How does a small protein hold on to a surface that mixes greasy side chains with charged ones? Burying the first is favorable, but the second must give up water and need polar partners in return. The site here, made of helices and nearby loops, belongs to a neutral zinc metallopeptidase from Streptomyces, and the binder is a nanobody. All structures and binding outcomes below come from computer prediction, with no laboratory measurement behind them.

Target sequence, possibly one domain of the enzyme: MRGYLTTVLDNVATFWSRAYSSSGIHDDAGAVATSTVSSVLMEPGETAPDCGGGTTNPSTLAYCPGDDTIRLSIQAILADWLGQQLPGEETPHPATGEWSAIYTVAHEYAHNVQEELGVWSDMTVRQVELEADCLAGVYMRGSLDLTADIKRQEFQEVVENAGLSGDFEFRDPQHHGTPQERVDAVVLGLVAANPAQCQLQYEPSH

Starting nanobody: QVQLQESGGGLVQAGGSLRLSCAASGNTDDIIFMGWYRQAPGKEREFVAAIVDERYTIYADSVKGRFTISRDNAKNTVYLQMNSLKPEDTAVYYCASIINDYWGQGTQVTVSS

The predicted pose of the binder on its target:
């Protein structure tokens, strides 16, 4: 699993480095934006320092802007992929297959893309998360080998996982978008294939 | 290969309606992602609407609530119902098999004020 996730992270980083170069996307200092994201992969039973203090848990899947690091619990990835139960949960996750793992990595990496674009000010958690889903869709569009059966199954795996990541606690400052909103965001990225469309949709207008 | 042909464009007054059609022919056995894009003179092509599988639809914010995408799989045809048209909707509208990168020739929509 570690080798697999490292490969996915490298592919996502390469995709965005090329996208920045070809689109002329630059960091706040005017340099061409590049990925410098580090990763911390936790095996089942391992912990690490978490964002803003404390320690990771078996459900940790996060980008940490403070140290420019993606933290991934391998146990959480496997729970989605294989349909397993995490500690403290009452039911196993639905099995959503390999493309749920790719979606998860691409989503967390999209937070680095958002940081490089300097867009987080004036965005709610919901807007940040829906834009990250849209950017994950853009990545997945560029990486899909689109045979009819594989593309349909891959799409279903991603959509199911994104929908399961949604919530309905609209008054919670940590609200991530409803299941339908999360799916809509990923699909927009897949069909538009352009990060500018994600920005238009989810960033505040000027 | 898939061939796409748009029809139904034309001139309409602001507030009016048009229905665009996109007939698909050739190898269409598994077109998952179908959509509409538009390009105004001097601007880049922009996303308008997509239909994924038979029922999942998504819209650009600029057309949400005014435009409706649908499909008839028996006829291999995708539709764009455009209501409450604005001068800003003036463009060439393209049908696409999005993931497979097949594009129609385009149909002109002109909305007069």
């Amino acid at each position: 699993m570690r080798g697999y996730l490292t490969t996915v992270l490298d592919n996502v980083a390469t995709f965005w480095s090329r996208a920045y170069s070809s689109s002329g996307i630059h960091d706040d200092a005017g340099a061409v934006a590049t990925s410098t994201v580090s990763s911390v992969l936790m095996e089942p039973g391992e912990t690490a320092p978490d964002c803003g203090g404390g320690t990771t848990n078996p459900s940790t899947l996060a980008y940490c802007p403070g140290d420019d690091t993606i933290r991934l619990s391998i146990q959480a990835i496997l729970a989605d992929w294989l349909g397993q139960q995490l500690p403290g949960e009452e039911t196993p996750h639905p099995a959503t297959g390999e493309w749920s793992a790719i979606y998860t990595v691409a989503h967390e990496y999209a937070h680095n893309v958002q940081e490089e674009l300097g867009v987080w000010s004036d965005m709610t958690v919901r807007q940040v998360e829906l834009e990250a889903d849209c950017l994950a869709g853009v990545y997945m569009r560029g990486s899909l080998d689109l045979t009819a059966d594989i593309k349909r199954q891959e799409f279903q795996e991603v959509v199911e996982n994104a929908g399961l990541s949604g919530d309905f606690e609209f008054r919670d400052p940590q609200h991530h978008g409803t299941p339908q909103e999360r799916v809509d965001a990923v699909v927009l990225g897949l069909v538009a294939a352009n990060p500018a469309q994600c920005q238009l949709q989810y960033e505040p207008s000027h | 290969q898939v061939q796409l042909q748009e029809s139904g464009g034309g001139l309409v007054q602001a507030g009016g309606s048009l229905r665009l059609s996109c007939a698909a022919s050739g190898n269409t056995d598994d077109i998952i992602f179908m959509g509409w894009y538009r390009q105004a003179p001097g601007k880049e092509r922009e996303f308008v609407a997509a239909i994924v599988d038979e029922r999942y639809t998504i819209y650009a914010d600029s057309v949400k609530g005014r435009f409706t995408i649908s499909r008839d799989n028996a006829k291999n045809t995708v539709y764009l119902q455009m209501n409450s048209l604005k001068p800003e909707d003036t463009a060439v509208y393209y049908c696409a098999s999005i993931i497979n990168d097949y594009w129609g020739q385009g149909t002109q929509v002109t909305v007069s004020s």

Numbering runs sequentially along each chain, without an antibody scheme. Substitutions are always in the nanobody, and residues numbered above 140 are always the target's. Each trial is compared with the template, the best design so far.

## Trial 1: positions 33 and 100

Phe33 in CDR1 rests against the target's Phe155, Leu190 and Val191, while Asn100 in CDR3 just grazes Leu146. What follows from p.Phe33Leu with p.Asn100Ser?

The pair brings a large predicted loss, and the template stays. No reliable binding arrangement emerges. Leucine may cover the hydrophobic patch less well than a ring, though the two effects cannot be separated.

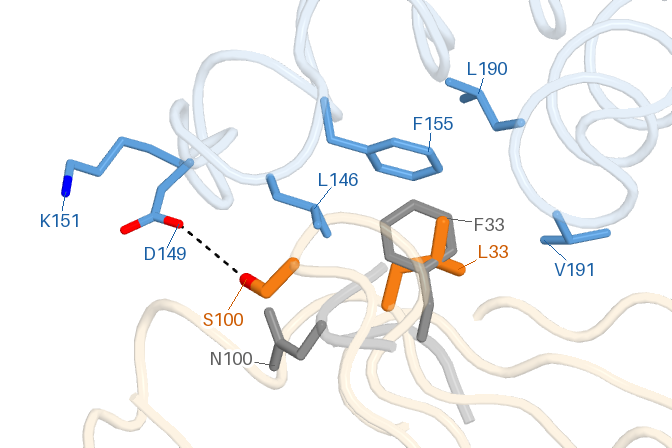
Substitutions p.Phe33Leu and p.Asn100Ser near Leu146, Phe155, Leu190 and Val191, with old side chains gray, new ones orange and target residues blue. Only one of the repeated predictions is pictured each time, with dashes for its possible hydrogen bonds; the text goes by what most predictions agree on, which may be fewer bonds.

## Trial 2: positions 30 and 100

Asp30 in CDR1 forms a salt bridge with the target's Arg152 but also sits near the like-charged Asp149. How does p.Asp30Thr fare alongside p.Asn100His, at the edge of Leu146?

A predicted loss results, so neither is kept. The complex is too uncertain to read. Threonine removes both an attraction and a repulsion, and either substitution could be responsible.

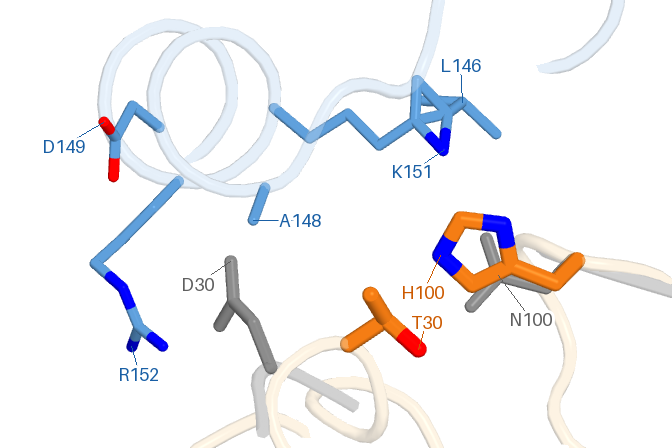
Substitutions p.Asp30Thr and p.Asn100His, laid onto the template's pose near Leu146, Asp149 and Arg152.

## Trial 3: positions 30, 32 and 53

The target's Arg152 pairs with both Asp30 and CDR2's Asp53, and Ile32 in CDR1 lies against it and Lys151. What do p.Asp30Leu, p.Ile32Leu and p.Asp53Glu do together?

Predicted binding is about the same, and the template stands. Leu30 only brushes Asp149, Leu32 skims Ile150 and Arg152, and Glu53 keeps the salt bridge while leaning on Arg152. The bridge from position 30 appears dispensable, perhaps because the nearby repulsion offsets it.

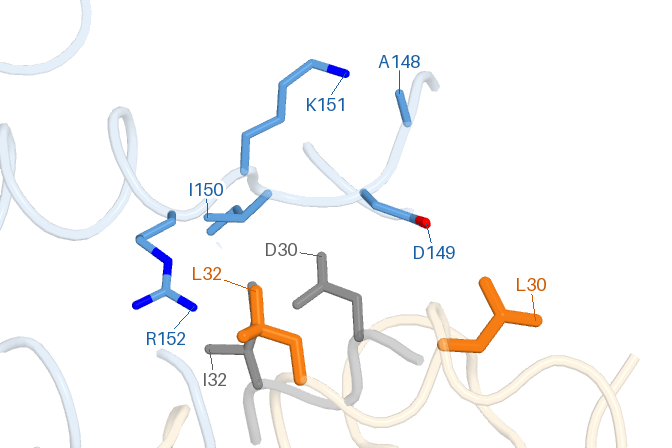
Substitutions p.Ile32Leu and p.Asp30Leu beside Asp149, Ile150, Lys151 and Arg152.

## Trial 4: positions 32, 50 and 58

In CDR2, Ala50 touches the target's Val191, and Ile58 lies across Asp184, Val187 and Leu188. Ile32 still meets Lys151 and Arg152. How does the interface take p.Ile32Asp, p.Ala50Trp and p.Ile58Gly?

The predicted loss is large, and all are dropped. With no dependable structure, the causes are guesses: tryptophan may crowd a space suited to alanine, glycine removes a packing side chain, and aspartate is costly to bury.

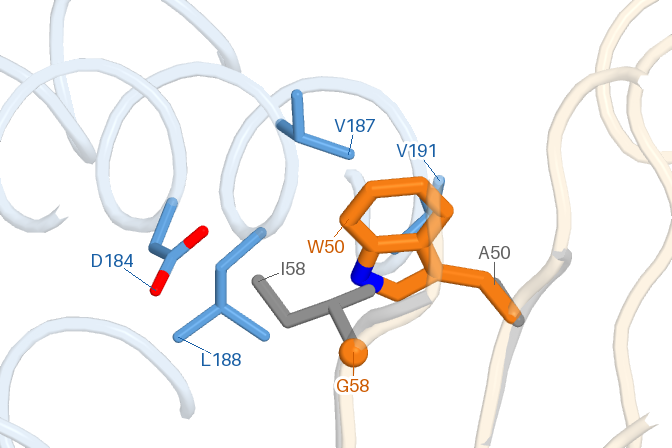
Substitutions p.Ala50Trp and p.Ile58Gly, laid onto the template's pose near Asp184, Val187, Leu188 and Val191.

## Trial 5: positions 53, 99 and 100

Asp53 pairs with the target's Arg152. In CDR3, Ile99 lightly touches Arg141 and Leu146, and Asn100 grazes Leu146. Where do p.Asp53Tyr, p.Ile99Val and p.Asn100Tyr lead?

There is no clear predicted change, so the template remains. Tyr53 packs against Arg152 and Phe155 and hydrogen-bonds to the Arg152 backbone. Val99 meets Leu146, Tyr100 lies on Thr147 and Ala148 with a hydrogen bond to the Thr147 backbone, and framework Phe47 reaches Gln197. These additions may merely repay the lost salt bridge.

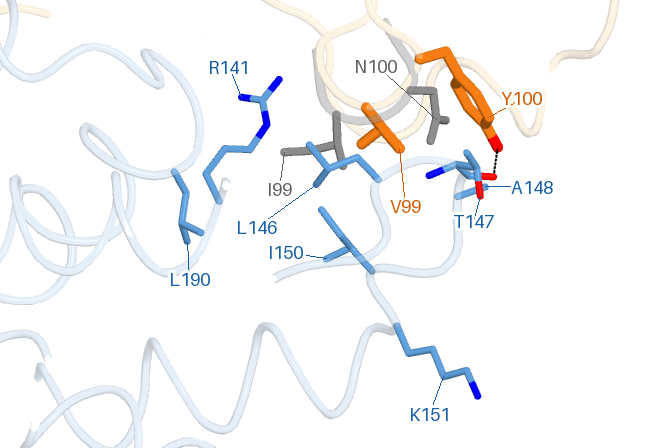
Substitutions p.Ile99Val and p.Asn100Tyr near Arg141, Leu146, Thr147 and Ala148.

## Trial 6: positions 29 and 99

Asp29 in CDR1 has no lasting contact, and Ile99 makes only glancing ones with the target's Arg141 and Leu146. What comes of p.Asp29Glu with p.Ile99Phe?

This is a predicted gain, and the variant becomes the template. Phe99 settles against Arg141, Leu144, Ile150 and Leu190, and Phe47 adds a backbone hydrogen bond to Gln197. Glu29 stays out of contact, so the likelier cause is the ring filling a largely hydrophobic recess that isoleucine hardly reaches.

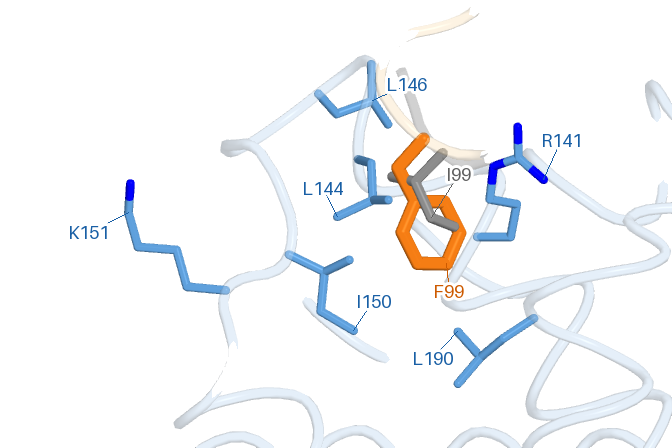
Substitution p.Ile99Phe among Arg141, Leu144, Ile150 and Leu190.

## Trial 7: positions 33, 54 and 57

In this template Phe33 rests on the target's Phe155, while Glu54 and Thr57 in CDR2 make no regular contact. What is the effect of p.Phe33Leu, p.Glu54Ile and p.Thr57Ile?

The set gives a predicted loss and is discarded. Leu33 touches Val191 instead of Phe155, and neither isoleucine finds a partner. Together with trial 1, this suggests that aromatic contact at position 33 matters, although neither trial isolates it.

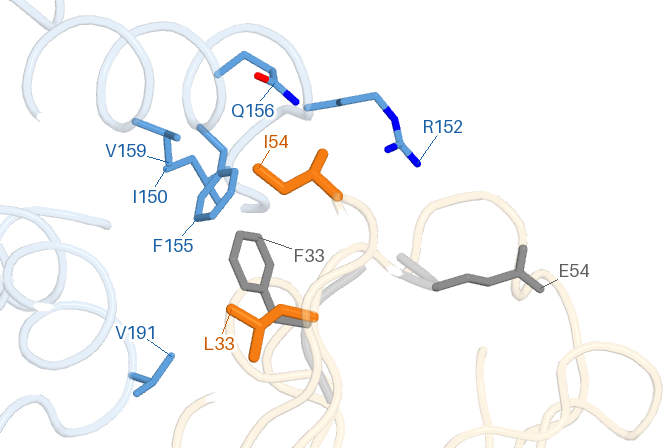
Substitutions p.Phe33Leu and p.Glu54Ile, with Arg152, Phe155 and Val191.

## Trial 8: positions 56 and 99

Tyr56 in CDR2 packs against the target's Val183 and Val187 and hydrogen-bonds to Asp184. Phe99 lies among Arg141, Leu144, Ile150 and Leu190. What happens when p.Tyr56Phe removes one hydroxyl and p.Phe99Tyr adds another?

A large predicted loss follows, leaving the template in place. No trustworthy pose is found. Phe56 cannot make the hydrogen bond, and Tyr99 may bring a polar group into greasy surroundings, so either could contribute.

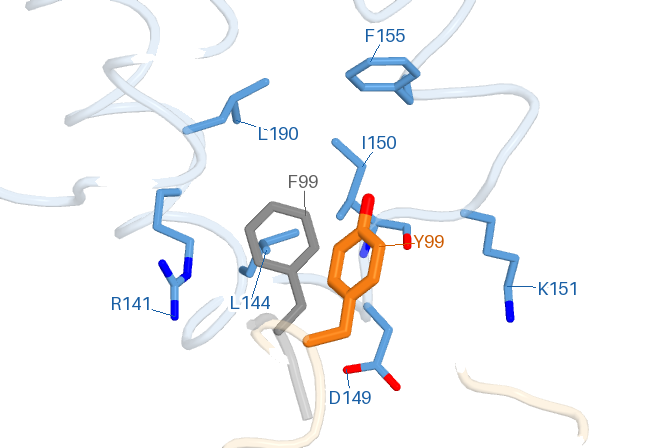
Substitution p.Phe99Tyr, laid onto the template's pose near Arg141, Leu144, Ile150 and Leu190.

## Trial 9: positions 53 and 56

Asp53 bridges to the target's Arg152, and Tyr56 contacts Val183, Asp184 and Val187. How does p.Asp53Glu combine with p.Tyr56Phe?

The combination is rejected with a large predicted loss. Glu53 keeps the bridge, but Phe56 now lies on Phe155 and Val183, without the Asp184 bond, and Phe47 loses its bond to Gln197. Since Glu53 appears tolerated in trial 3, suspicion falls on the missing hydroxyl, which probably holds the ring in position.

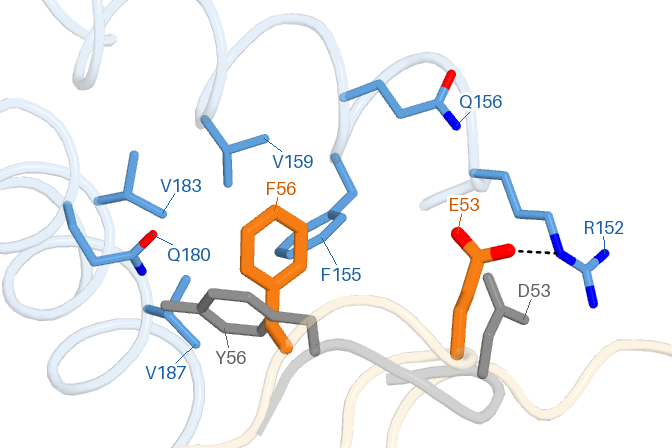
Substitutions p.Tyr56Phe and p.Asp53Glu near Arg152, Phe155, Val183 and Val187.

## Trial 10: positions 56 and 99

Tyr56 bonds to the target's Asp184 beside the two valines, and Phe99 occupies the recess by Ile150 and Leu190. What if p.Tyr56Phe comes with p.Phe99Lys?

The template is retained, as the predicted loss is large. Phe56 meets Phe155, Val159 and Val183. Lys99 hydrogen-bonds to the backbone of Leu144 and Asp145 and lies along Leu144, Ala148 and Asp149, while Ile32 and Phe33 gain some packing. These contacts apparently cannot replace the Asp184 bond and the filled recess.

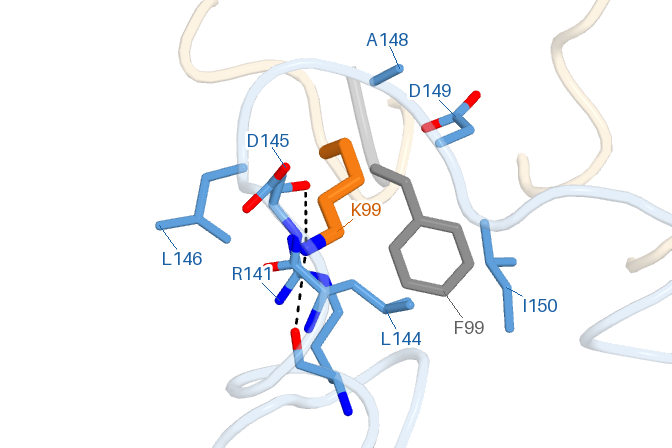
Substitution p.Phe99Lys near Leu144, Asp145, Ala148 and Asp149.

## Trial 11: positions 31 and 52

Neither Ile31 in CDR1 nor Val52 in CDR2 consistently touches the target in this template. What do p.Ile31Leu and p.Val52Thr produce?

They yield a predicted gain and are both carried forward. The new residues also lack lasting contacts, but Phe33 adds packing on the target's Val187 and Val191, and framework Tyr37 on Val191. A shift in loop shape is possible, though direct contacts do not explain the result.

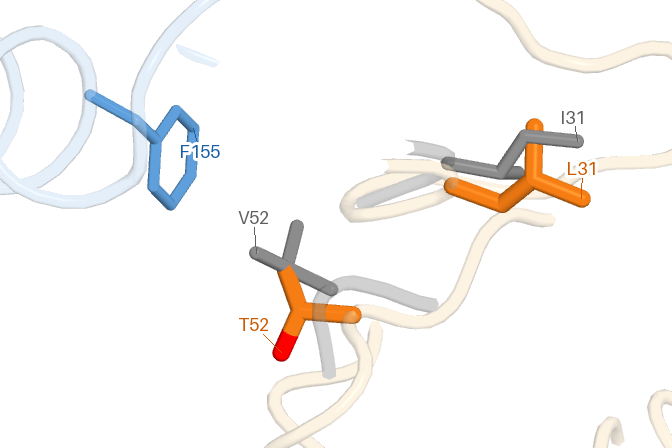
Substitutions p.Val52Thr and p.Ile31Leu, with the target's Phe155.

## Trial 12: positions 30, 56 and 99

Asp30 now sits near the target's like-charged Asp149, Tyr56 bonds to Asp184 and touches Val187, and Phe99 meets Phe155. How do p.Asp30Gln, p.Tyr56Trp and p.Phe99Ile fare?

The outcome is a large predicted loss, and none is adopted. The binding arrangement is uncertain. Tryptophan may be unable to reproduce tyrosine's hydrogen bond, and isoleucine gives up the ring at 99, plausibly outweighing any relief of repulsion.

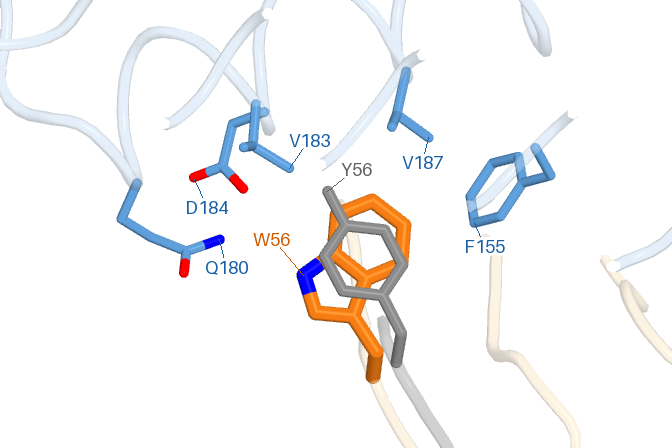
Substitution p.Tyr56Trp near Val183, Asp184 and Val187.

## Trial 13: positions 32, 58 and 100

Ile32 touches the target's Arg152, Ile58 covers Asp184, Val187 and Leu188, and Asn100 has no regular partner. What results from p.Ile32Trp, p.Ile58Leu and p.Asn100Ser?

A predicted gain makes this the new template. Trp32 spreads over Lys151, Arg152 and Phe155, Leu58 keeps the same neighbors, and Ser100 remains free. The broad indole ring suits both aromatic and positively charged neighbors, making it a plausible but unproven source of the gain. Serine's presence here also points toward Leu33 as the trouble in trial 1.

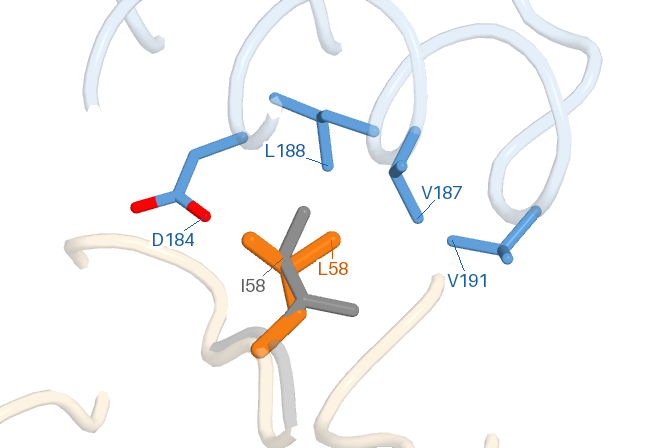
Substitution p.Ile58Leu beside Asp184, Val187 and Leu188.

## Trial 14: positions 56 and 99

Tyr56 contacts the target's Val183, Asp184 and Val187, and Phe99 contacts Arg141, Ile150, Phe155 and Leu190. What comes of p.Tyr56Arg with p.Phe99Tyr?

Both are set aside after a large predicted loss. Arginine could in principle pair with Asp184, yet it holds no stable contact. Tyr99 keeps only Ile150 and Phe155. A new salt bridge from the nanobody's Glu54 to Arg152 seems too little compensation.

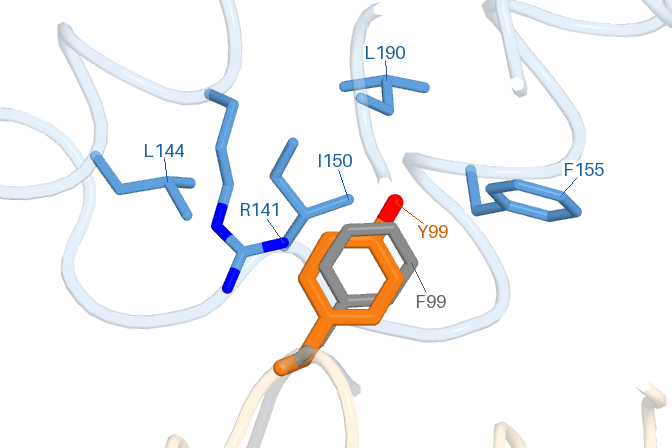
Substitution p.Phe99Tyr near Arg141, Ile150, Phe155 and Leu190.

## Trial 15: positions 33, 56 and 99

Phe33 covers the target's Phe155, Val187 and Val191, while Tyr56 and Phe99 keep their partners. How does the design respond to p.Phe33Val, p.Tyr56Val and p.Phe99Tyr?

It suffers a large predicted loss, and the template holds. No credible pose appears. The valines are probably too short to replace the rings, and Val56 cannot bond to Asp184, but individual effects remain unknown.

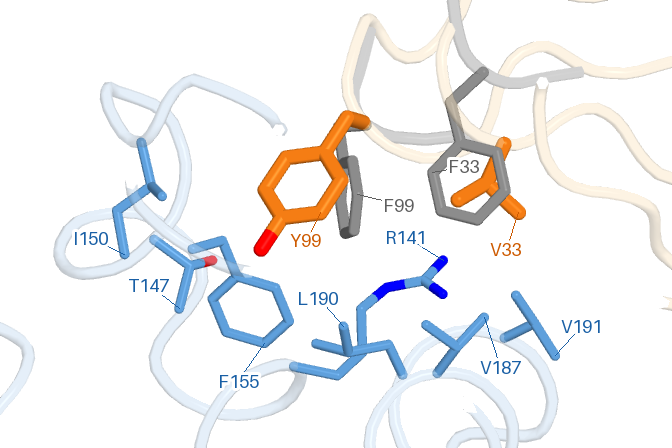
Substitutions p.Phe99Tyr and p.Phe33Val among Ile150, Phe155, Val187, Leu190 and Val191.

## What the predictions favor

The best design comes from trial 13 and shows a large predicted gain over the start, with a confidently modelled interface. It carries p.Asp29Glu, p.Ile31Leu, p.Ile32Trp, p.Val52Thr, p.Ile58Leu, p.Ile99Phe and p.Asn100Ser.

Its sequence: QVQLQESGGGLVQAGGSLRLSCAASGNTEDLWFMGWYRQAPGKEREFVAAITDERYTLYADSVKGRFTISRDNAKNTVYLQMNSLKPEDTAVYYCASIFSDYWGQGTQVTVSS

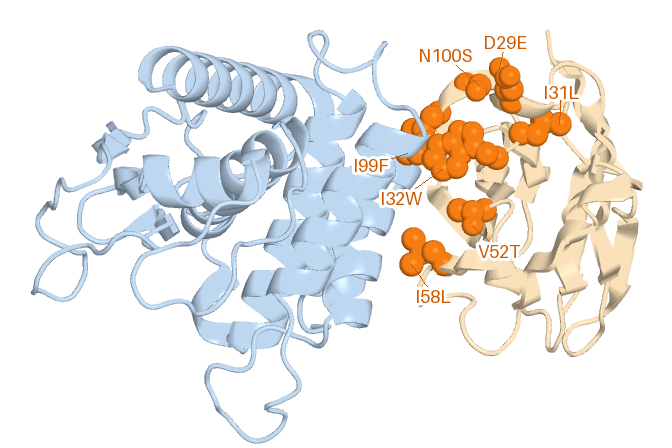
The whole complex, with the target pale blue, the nanobody pale orange and side chains that differ from the start as orange spheres.

The predictions favor aromatic rings around the target's hydrophobic center: Phe33 on Phe155, Val187 and Val191, Phe99 by Ile150 and Leu190, and Trp32 across Lys151, Arg152 and Phe155. Position 56 appears to need tyrosine, whose ring covers Val183 and Val187 while its hydroxyl reaches Asp184. Every variant replacing it shows a large predicted loss, though always with other substitutions present.

Position 58 suits leucine or isoleucine, and an acid at 53 pairs with Arg152, although tyrosine also seems tolerated. The untested nanobody residues Tyr37, Glu44, Phe47, Asp61 and Ile98 supply further hydrogen bonds and packing. The predictions argue against shrinking the rings at 33 and 56, removing the hydroxyl at 56, or putting a polar group at 99, and more tentatively against bulk at 50 or glycine at 58.